# Reading an antibody interface with a DUF6968 protein

The target is a DUF6968 family protein from the Burkholderia cepacia complex: MRKAPMNELRPISHNFSTLVASRNFEFFKDGVSSVILVEVGVPVQDVETIIDLDWRCPVRITDGKLIKVYCAIGVDSYQSLALAFRLVRNILEERAADRGGEIRFLESNSPENLYDC

The starting binder is an antibody Fv: VH: EVQLVQSGAEVKKPGESLKISCKGSGYDFELFYIGWVRQMPGKGLEWMGMIFPLNSKTYYSEKFKVQVTISADKSISTAYLQWSSLKASDTAMYYCARPIVDSPYALGYWGQGTLVTVSS VL: DIVMTQTPLSLSVTPGQPASISCRSSQSLLNSEGNNLLHWYLQKPGQSPQLLIYEASNRASGVPDRFSGSGSGTDFTLKISRVEAEDVGVYYCMQTIQGPFTFGQGTKVEIK

Predicted structure:
């Protein structure tokens, strides 16, 4: 299949895929906690480039009524999946900073417990 | 916190080369586009192009495509804007910017700007 | 290229009064997912631009609720319900539906 002309930006799909893994994180501020559900889906090879298709790994984040899907882009399914976990950390840390609170998992806020286990 | 710190102001003569930098910190640098925006003295904002540092995929406004080179070195979390031969009309403020997480092209984090002055 | 046209180009407002800035695009900014890829920025004197509104109507983090955005397709509006002295600067709309991304000409807002 031939790729469209180079000067156009192609939208990346934000459709979620089959669930691979999930985690309930806690957002904590001023003695109040709420749940942020993070879901990682199976990588999908549907990101157009000049030559071929790259991979995206969807991440769905549910935070109260707000549900949004983000995508980590990689050259293969392995990379896109690994980058998805890095993207989760980045999103959660930026949201926590923006709201003036912190992210916790199992009552811990250490990055090792949040993202590496 | 997310920061974009640009290299300092430059005073150059026509025909000289220049490479200015934008160092990102406080986030995973290779996962977000870095865009470059020009503002000529007393004028509005112009989007020049952007780069995805993970794979160095670049997009240029046609106006700037032969004028500048956008590049990145993800190992030091730095994007670059480069001229091989400056013109007086390149005198402007140059900003780098990163999108917010919630919208992949909405530029929510901006560098402080690099003033480039090109005069005889 | 998509042309972004702002009106007015200059606006002088009494403090505490509302202000409204229009942005019109030469093509629809509505994407296949139902989002309008139109963003608003403020550049205060001597400062870098800052994001106010993304995707037509979403307020960026830390932006006061007196700022609101509306519109769809080709016609968009930024409203400031009560202009304050700190709102002085140049306002820009920007489309990101297709490359090259383009800004409006800017609307300078001053206190009179």
């Amino acid at each position: 299949m031939r790729k469209a002309p180079m000067n156009e930006l192609r939208p990346i799909s934000h459709n979620f895929s089959t669930l691979v893994a999930s985690r309930n994180f806690e957002f904590f501020k001023d003695g109040v906690s709420s749940v942020i559900l993070v879901e990682v889906g199976v990588p999908v090879q549907d990101v157009e480039t000049i030559i071929d298709l790259d991979w995206r790994c969807p991440v769905r984040i549910t935070d109260g009524k707000l549900i949004k899907v983000y995508c980590a882009i990689g050259v293969d399914s392995y990379q896109s999946l690994a980058l998805a976990f890095r993207l989760v950390r980045n999103i959660l840390e930026e949201r926590a900073a923006d709201r003036g609170g912190e992210i916790r998992f199992l009552e811990s806020n250490s990055p090792e417990n949040l993202y590496d286990c | 916190e997310v920061q974009l710190v640009q290299s300092g102001a430059e005073v150059k003569k026509p025909g000289e080369s220049l490479k200015i930098s934008c160092k990102g910190s406080g986030y995973d640098f290779e996962l977000f586009y870095i865009g470059w925006v020009r503002q000529m003295p007393g004028k509005g904002l112009e989007w020049m192009g952007m780069i995805f540092p993970l794979n160095s995929k670049t997009y240029y406004s046609e106006k700037f495509k032969v004028q500048v080179t956008i590049s990145a070195d993800k190992s030091i979390s730095t994007a670059y804007l480069q001229w091989s031969s400056l013109k007086a009309s390149d005198t402007a403020m140059y900003y780098c910017a990163r999108p917010i997480v919630d919208s992949p092209y909405a530029l929510g984090y901006w560098g402080q700007g690099t003033l480039v002055t090109v005069s005889s | 290229d998509i042309v972004m046209t702002q009106t007015p180009l200059s606006l002088s407002v009494t403090p505490g009064q509302p202000a409204s800035i229009s942005c019109r695009s030469s093509q629809s900014l509505l994407n296949s997912e139902g989002n309008n890829l139109l963003h608003w920025y403020l550049q205060k004197p001597g400062q870098s631009p800052q994001l106010l509104i993304y995707e037509a109507s979403n307020r960026a983090s830390g932006v006061p609720d007196r700022f609101s955005g509306s519109g769809s397709g080709t016609d968009f509006t930024l409203k400031i319900s009560r202009v304050e002295a700190e709102d002085v600067g140049v306002y820009y709309c920007m489309q990101t539906i297709q490359g090259p991304f383009t800004f409006g000409q800017g609307t300078k807002v001053e206190i009179k």

HC and LC mark the binder's heavy and light chains, and each chain is numbered sequentially. All structures and outcomes here come from a predictive model, so real binding may differ.

The site spans a helical surface from target L83 to D98, strand residues including target K68 and Y70, and a loop from target M6 to H14. The HC covers the helix and strand, while both chains approach the loop. The starting design is our first current lead.

## 1. HC Y27I

Q: HC Y27, in CDR-H1, only grazes target N90 and E94. Frankly, is HC Y27I bad news for binding?

A: Yes, predicted binding suffers greatly. The mutant cannot be placed reliably on the target. Such faint contacts hardly explain the loss, so tyrosine may help shape its own loop.

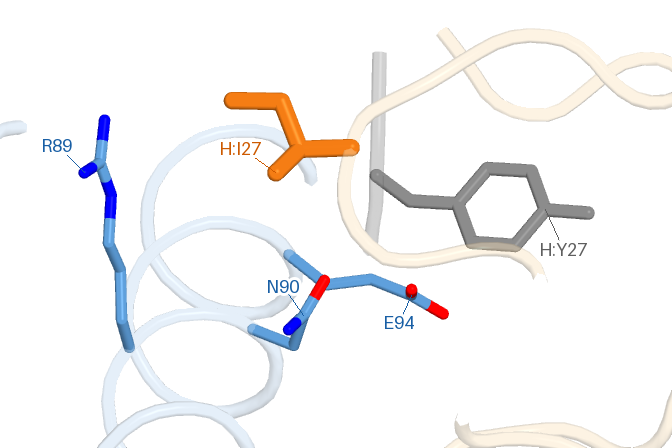
HC Y27I near target R89, N90 and E94, with the old side chain gray, the new one orange and target residues blue. In every panel, a dashed line is a polar contact in that particular model; a bond that most other predictions lack is treated as absent in the text.

## 2. HC Y27Q

Q: HC Y27Q swaps the same tyrosine, beside target N90 and E94, for a polar amide. Tighter or looser binding?

A: Much looser, the model predicts, again without a trustworthy pose. Perhaps neither glutamine nor isoleucine is large enough to fill the ring's place.

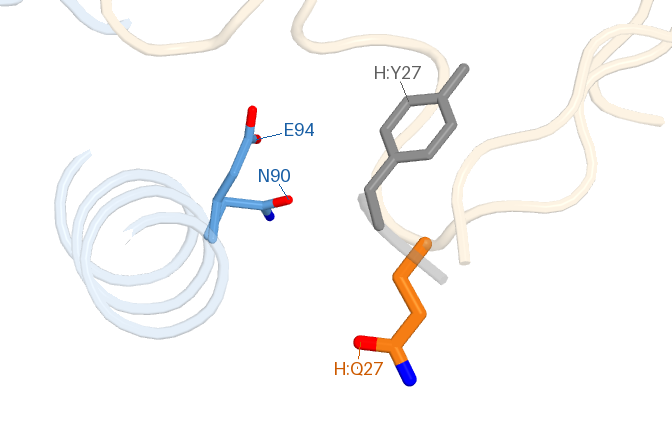
HC Y27Q with target N90 and E94.

## 3. LC E33T

Q: LC E33, in CDR-L1, rests against target H14. Is LC E33T a neutral change for binding?

A: No, it is predicted to be detrimental, and the binding pose becomes uncertain. Threonine is shorter, branched and uncharged, and may suit the histidine less well than an acid does.

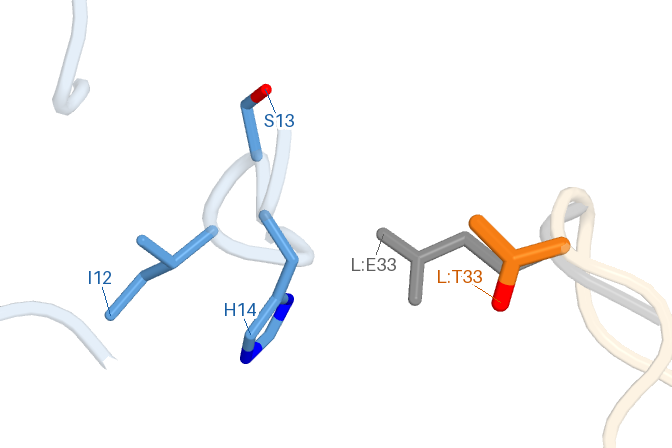
LC E33T overlaid on the current lead's pose, with target I12, S13 and H14.

## 4. LC E33D

Q: LC E33D shortens the side chain lying against target H14 but keeps its charge. What does that do to affinity?

A: Nothing meaningful; predicted affinity holds steady, and the current lead stays. Aspartate just brushes target H14 and N15. Set beside threonine, this suggests that charge matters more than close packing here.

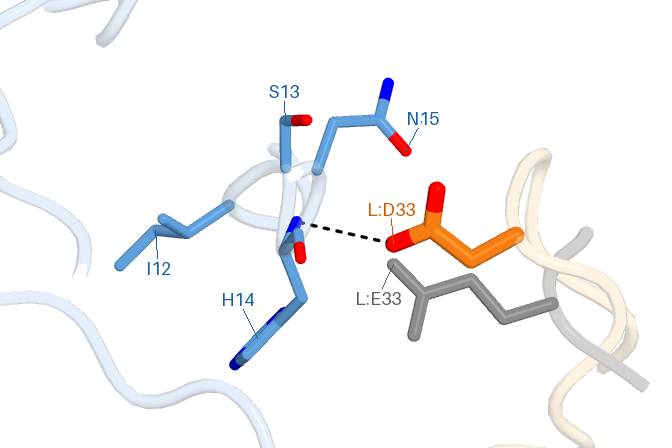
LC E33D beside target I12 through N15.

## 5. LC G99V

Q: LC G99, in CDR-L3, scarcely reaches target L9. How does LC G99V fare against the current lead?

A: It fares better in the model and becomes the current lead. Valine settles against target N7 and L9, probably burying nonpolar surface that glycine leaves uncovered.

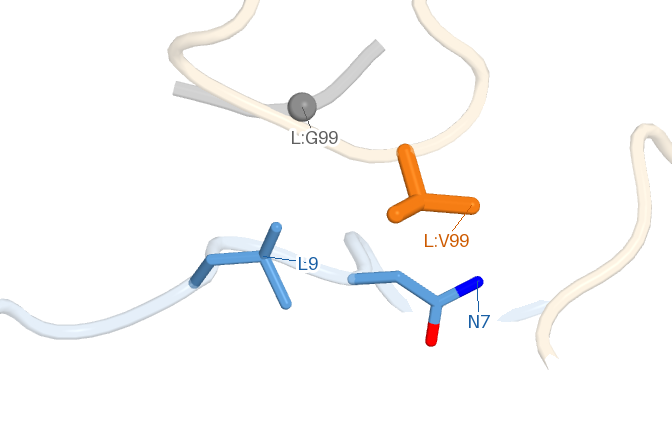
LC G99V with target N7 and L9.

## 6. HC K57E

Q: HC K57, in CDR-H2, has no lasting contact with the target. True or false: the HC K57E mutant binds less tightly than the current lead?

A: False; it is predicted to bind far more tightly, and it takes the lead. Glutamate forms a salt bridge with target R10, so an acid seems to suit this neighborhood better than lysine. The pose also shifts: HC Y59 gains packing against target N7 and E8, while HC L31 leaves target L83.

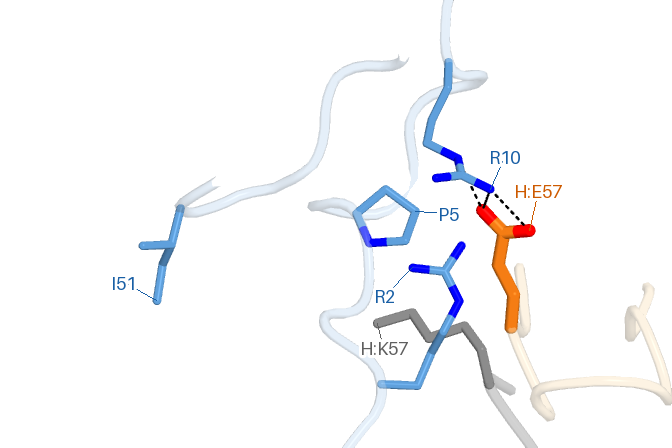
HC K57E with target R2, P5, R10 and I51.

## 7. HC M50F

Q: HC M50, in CDR-H2, now only skims target L9. Is HC M50F bad news for binding?

A: Yes, modelled binding suffers. Phenylalanine finds no consistent contact, and HC Y59 loses its packing on target N7, E8 and L9, although LC V99 gains a backbone hydrogen bond to target N7. The rigid ring may crowd neighbors that flexible methionine accommodates.

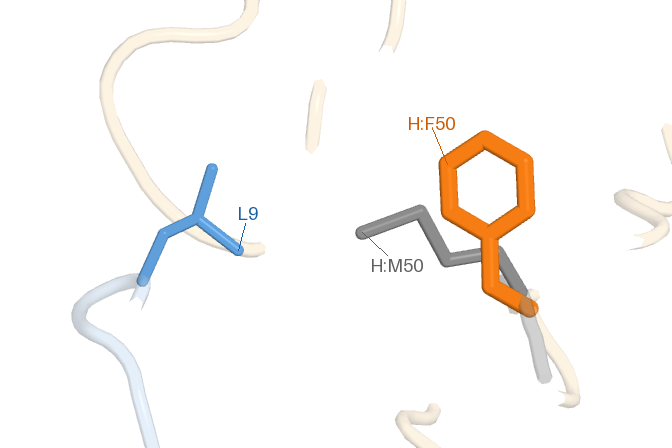
HC M50F with target L9.

## 8. HC Y59R

Q: HC Y59, in CDR-H2, lies along target N7, E8 and L9. Tighter or looser after HC Y59R?

A: Looser, by prediction. Arginine makes only glancing contact with target M6 through L9. LC V99 again gains a backbone hydrogen bond to target N7, but that apparently cannot replace the ring's broad packing surface.

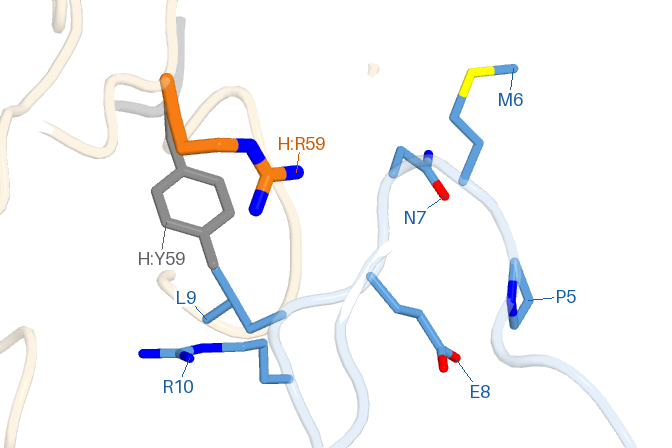
HC Y59R beside target P5 through R10.

## 9. HC Y27R

Q: Return to HC Y27, at the fringe of target N90 and E94. Is HC Y27R neutral as far as binding goes?

A: Yes, about neutral in the model, so the current lead keeps tyrosine. Arginine forms a salt bridge with target E93 and packs against target R89, bringing like charges close. Several other contacts rearrange. Its reach may let it recover what isoleucine and glutamine cannot, though those were tried in the starting design.

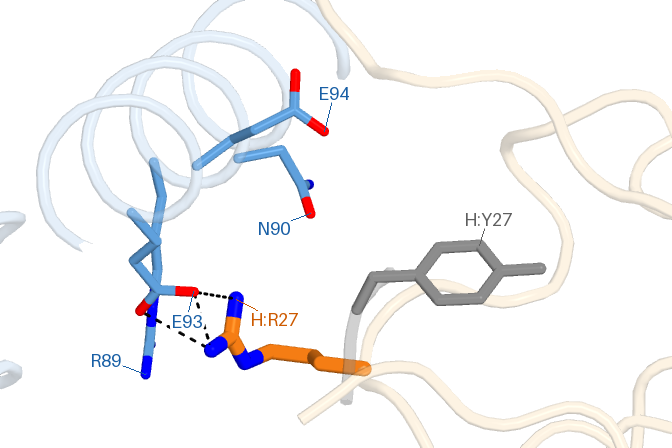
HC Y27R with target R89, N90, E93 and E94.

## 10. HC F52N, LC N31D and LC V99I

Q: HC F52 in CDR-H2 and LC N31 in CDR-L1 lack stable target contacts, while LC V99 rests on target L9. What do HC F52N, LC N31D and LC V99I together do to affinity?

A: They raise predicted affinity, and all three enter the current lead. Isoleucine packs against target N7 and L9; the other two still make no regular contact. HC L31 gains packing on target N90, and HC V101 on target Y70. Meanwhile HC E57 loses its salt bridge, and HC Y59 lets go of target E8 and L9. Extra nonpolar bulk may help, but no single mutation can claim the credit.

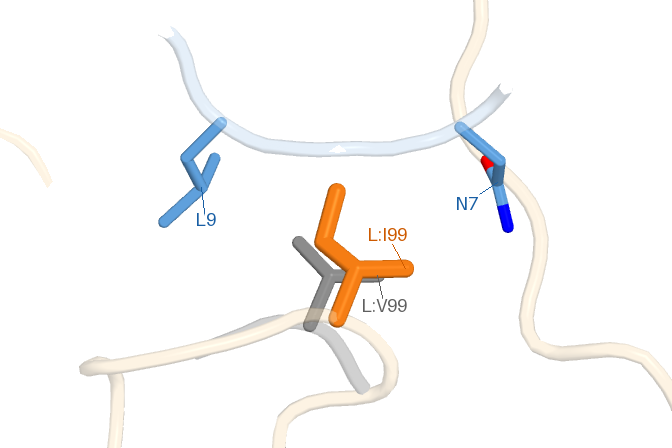
LC V99I with target N7 and L9.

## 11. HC D28E

Q: HC D28, in CDR-H1, makes a salt bridge with target R86 and a backbone hydrogen bond to target N90. How does HC D28E compare with the current lead?

A: It fares far worse in the prediction. Glutamate keeps both interactions, so these do not explain the drop. Some contacts appear elsewhere, but HC L31 loses target N90, and HC Y59 and HC Y60 lose target N7. The longer side chain may nudge the binder out of register.

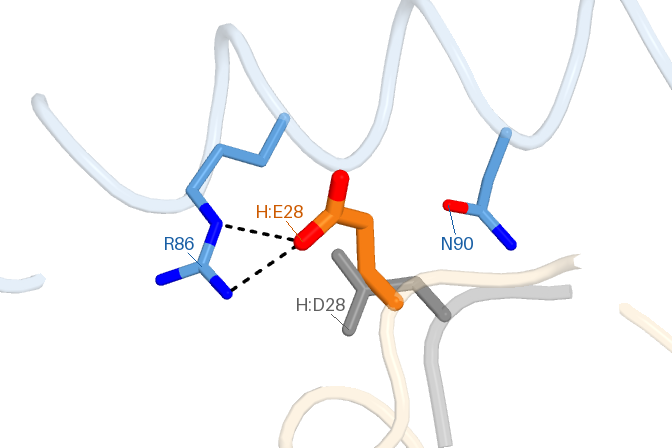
HC D28E with target R86 and N90.

## 12. HC Y59T, HC V101W and LC T96K

Q: HC Y59 leans on target N7, HC V101 in CDR-H3 nestles against target Y70 and I91, and LC T96 in CDR-L3 grazes target L9. True or false: combining HC Y59T, HC V101W and LC T96K loosens binding?

A: True; expected binding is far weaker, and no dependable pose emerges. Tryptophan may overfill valine's space, threonine removes a ring, and lysine puts charge near a leucine. Any of these could be responsible.

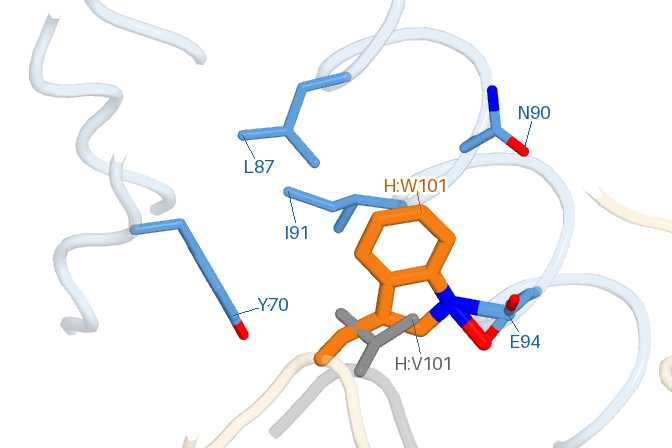
HC V101W with target Y70, L87, N90, I91 and E94.

## 13. HC F32Q

Q: HC F32, in CDR-H1, presses against target N90. Honestly, is HC F32Q bad news?

A: No, the predicted effect is neutral, and the current lead is unchanged. Glutamine hardly meets target N90. HC V101 trades packing on target Y70 for contacts with target E94, the HC E57 salt bridge returns, and some other helix packing is lost. These changes may roughly cancel.

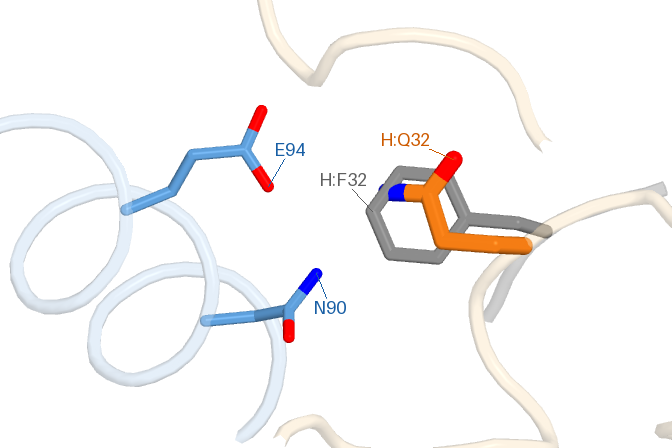
HC F32Q with target N90 and E94.

## 14. LC I99H

Q: LC I99 sits against target N7 and L9. Tighter or looser binding after LC I99H?

A: Far looser, as computed. Histidine packs against target M6 instead, and the pose shifts. Despite new contacts at target S13 and H14, HC contacts with target N7 and L9 are lost, and HC E57 approaches the like-charged target D54. A polar ring seems a poor substitute for a branched aliphatic side chain here.

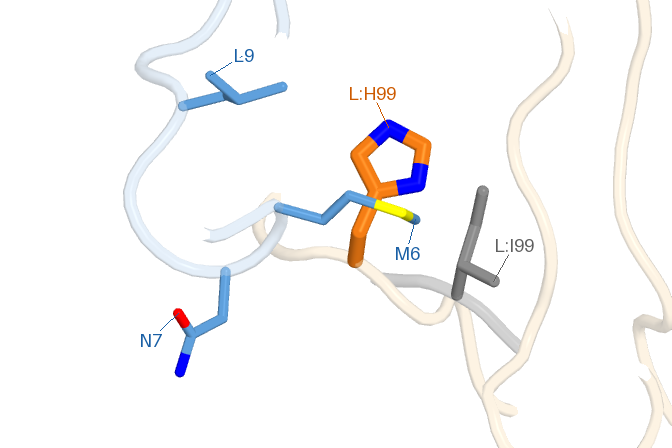
LC I99H with target M6, N7 and L9.

## 15. LC E33D, LC L37Y and LC I99G

Q: LC E33 now packs against target H14 and hydrogen-bonds to its backbone and side chain. LC L37, also in CDR-L1, has no settled target contact, and LC I99 covers target N7 and L9. Are LC E33D, LC L37Y and LC I99G neutral together?

A: No, they are predicted to be strongly detrimental. Tyrosine reaches target P11, but aspartate only brushes target H14, and glycine target L9. The pose shifts, HC D102 loses its hydrogen bond to target Y70, and HC E57 nears target D54. Mutant 5 makes glycine a plausible culprit, though this combination cannot isolate it.

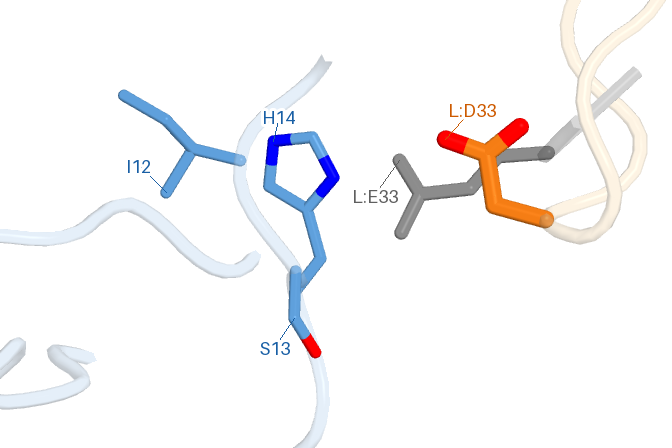
LC E33D with target I12, S13 and H14.

## What this target wants

The best design overall is mutant 10, predicted to bind far better than the start and carrying HC F52N, HC K57E, LC N31D and LC G99I: VH: EVQLVQSGAEVKKPGESLKISCKGSGYDFELFYIGWVRQMPGKGLEWMGMINPLNSETYYSEKFKVQVTISADKSISTAYLQWSSLKASDTAMYYCARPIVDSPYALGYWGQGTLVTVSS VL: DIVMTQTPLSLSVTPGQPASISCRSSQSLLDSEGNNLLHWYLQKPGQSPQLLIYEASNRASGVPDRFSGSGSGTDFTLKISRVEAEDVGVYYCMQTIQIPFTFGQGTKVEIK

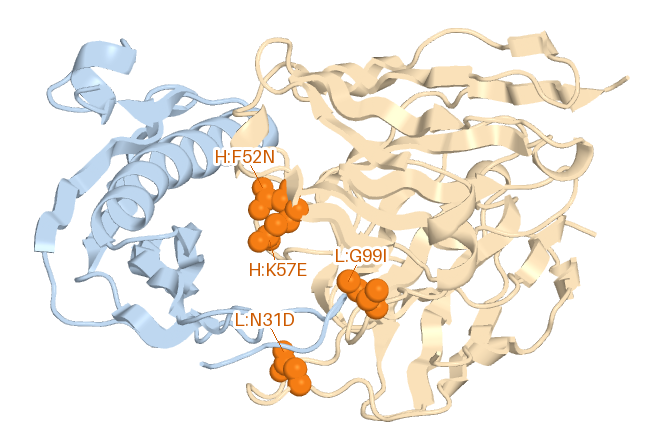
The final complex, with the target pale blue, the binder pale orange and side chains that differ from the start as orange spheres.

On the helix, the modelled interface rests on paired charges: HC D28 and HC E30 with target R86, and HC R98 with target E94. HC L31, HC L54 and HC V101 add nonpolar packing, while HC D102 hydrogen-bonds to the strand. The predictions favor aspartate over glutamate at HC 28, and tyrosine or arginine at HC 27. HC 32 tolerates glutamine.

Along the target's loop, they favor valine or isoleucine at LC 99, tyrosine at HC 59, methionine at HC 50 and an acid at LC 33. Glutamate is strongly preferred to lysine at HC 57, although its salt bridge is absent from the final model.

The predictions argue against isoleucine or glutamine at HC 27, phenylalanine at HC 50, arginine at HC 59, threonine at LC 33, and glycine or histidine at LC 99, where target L9 appears to want a nonpolar partner.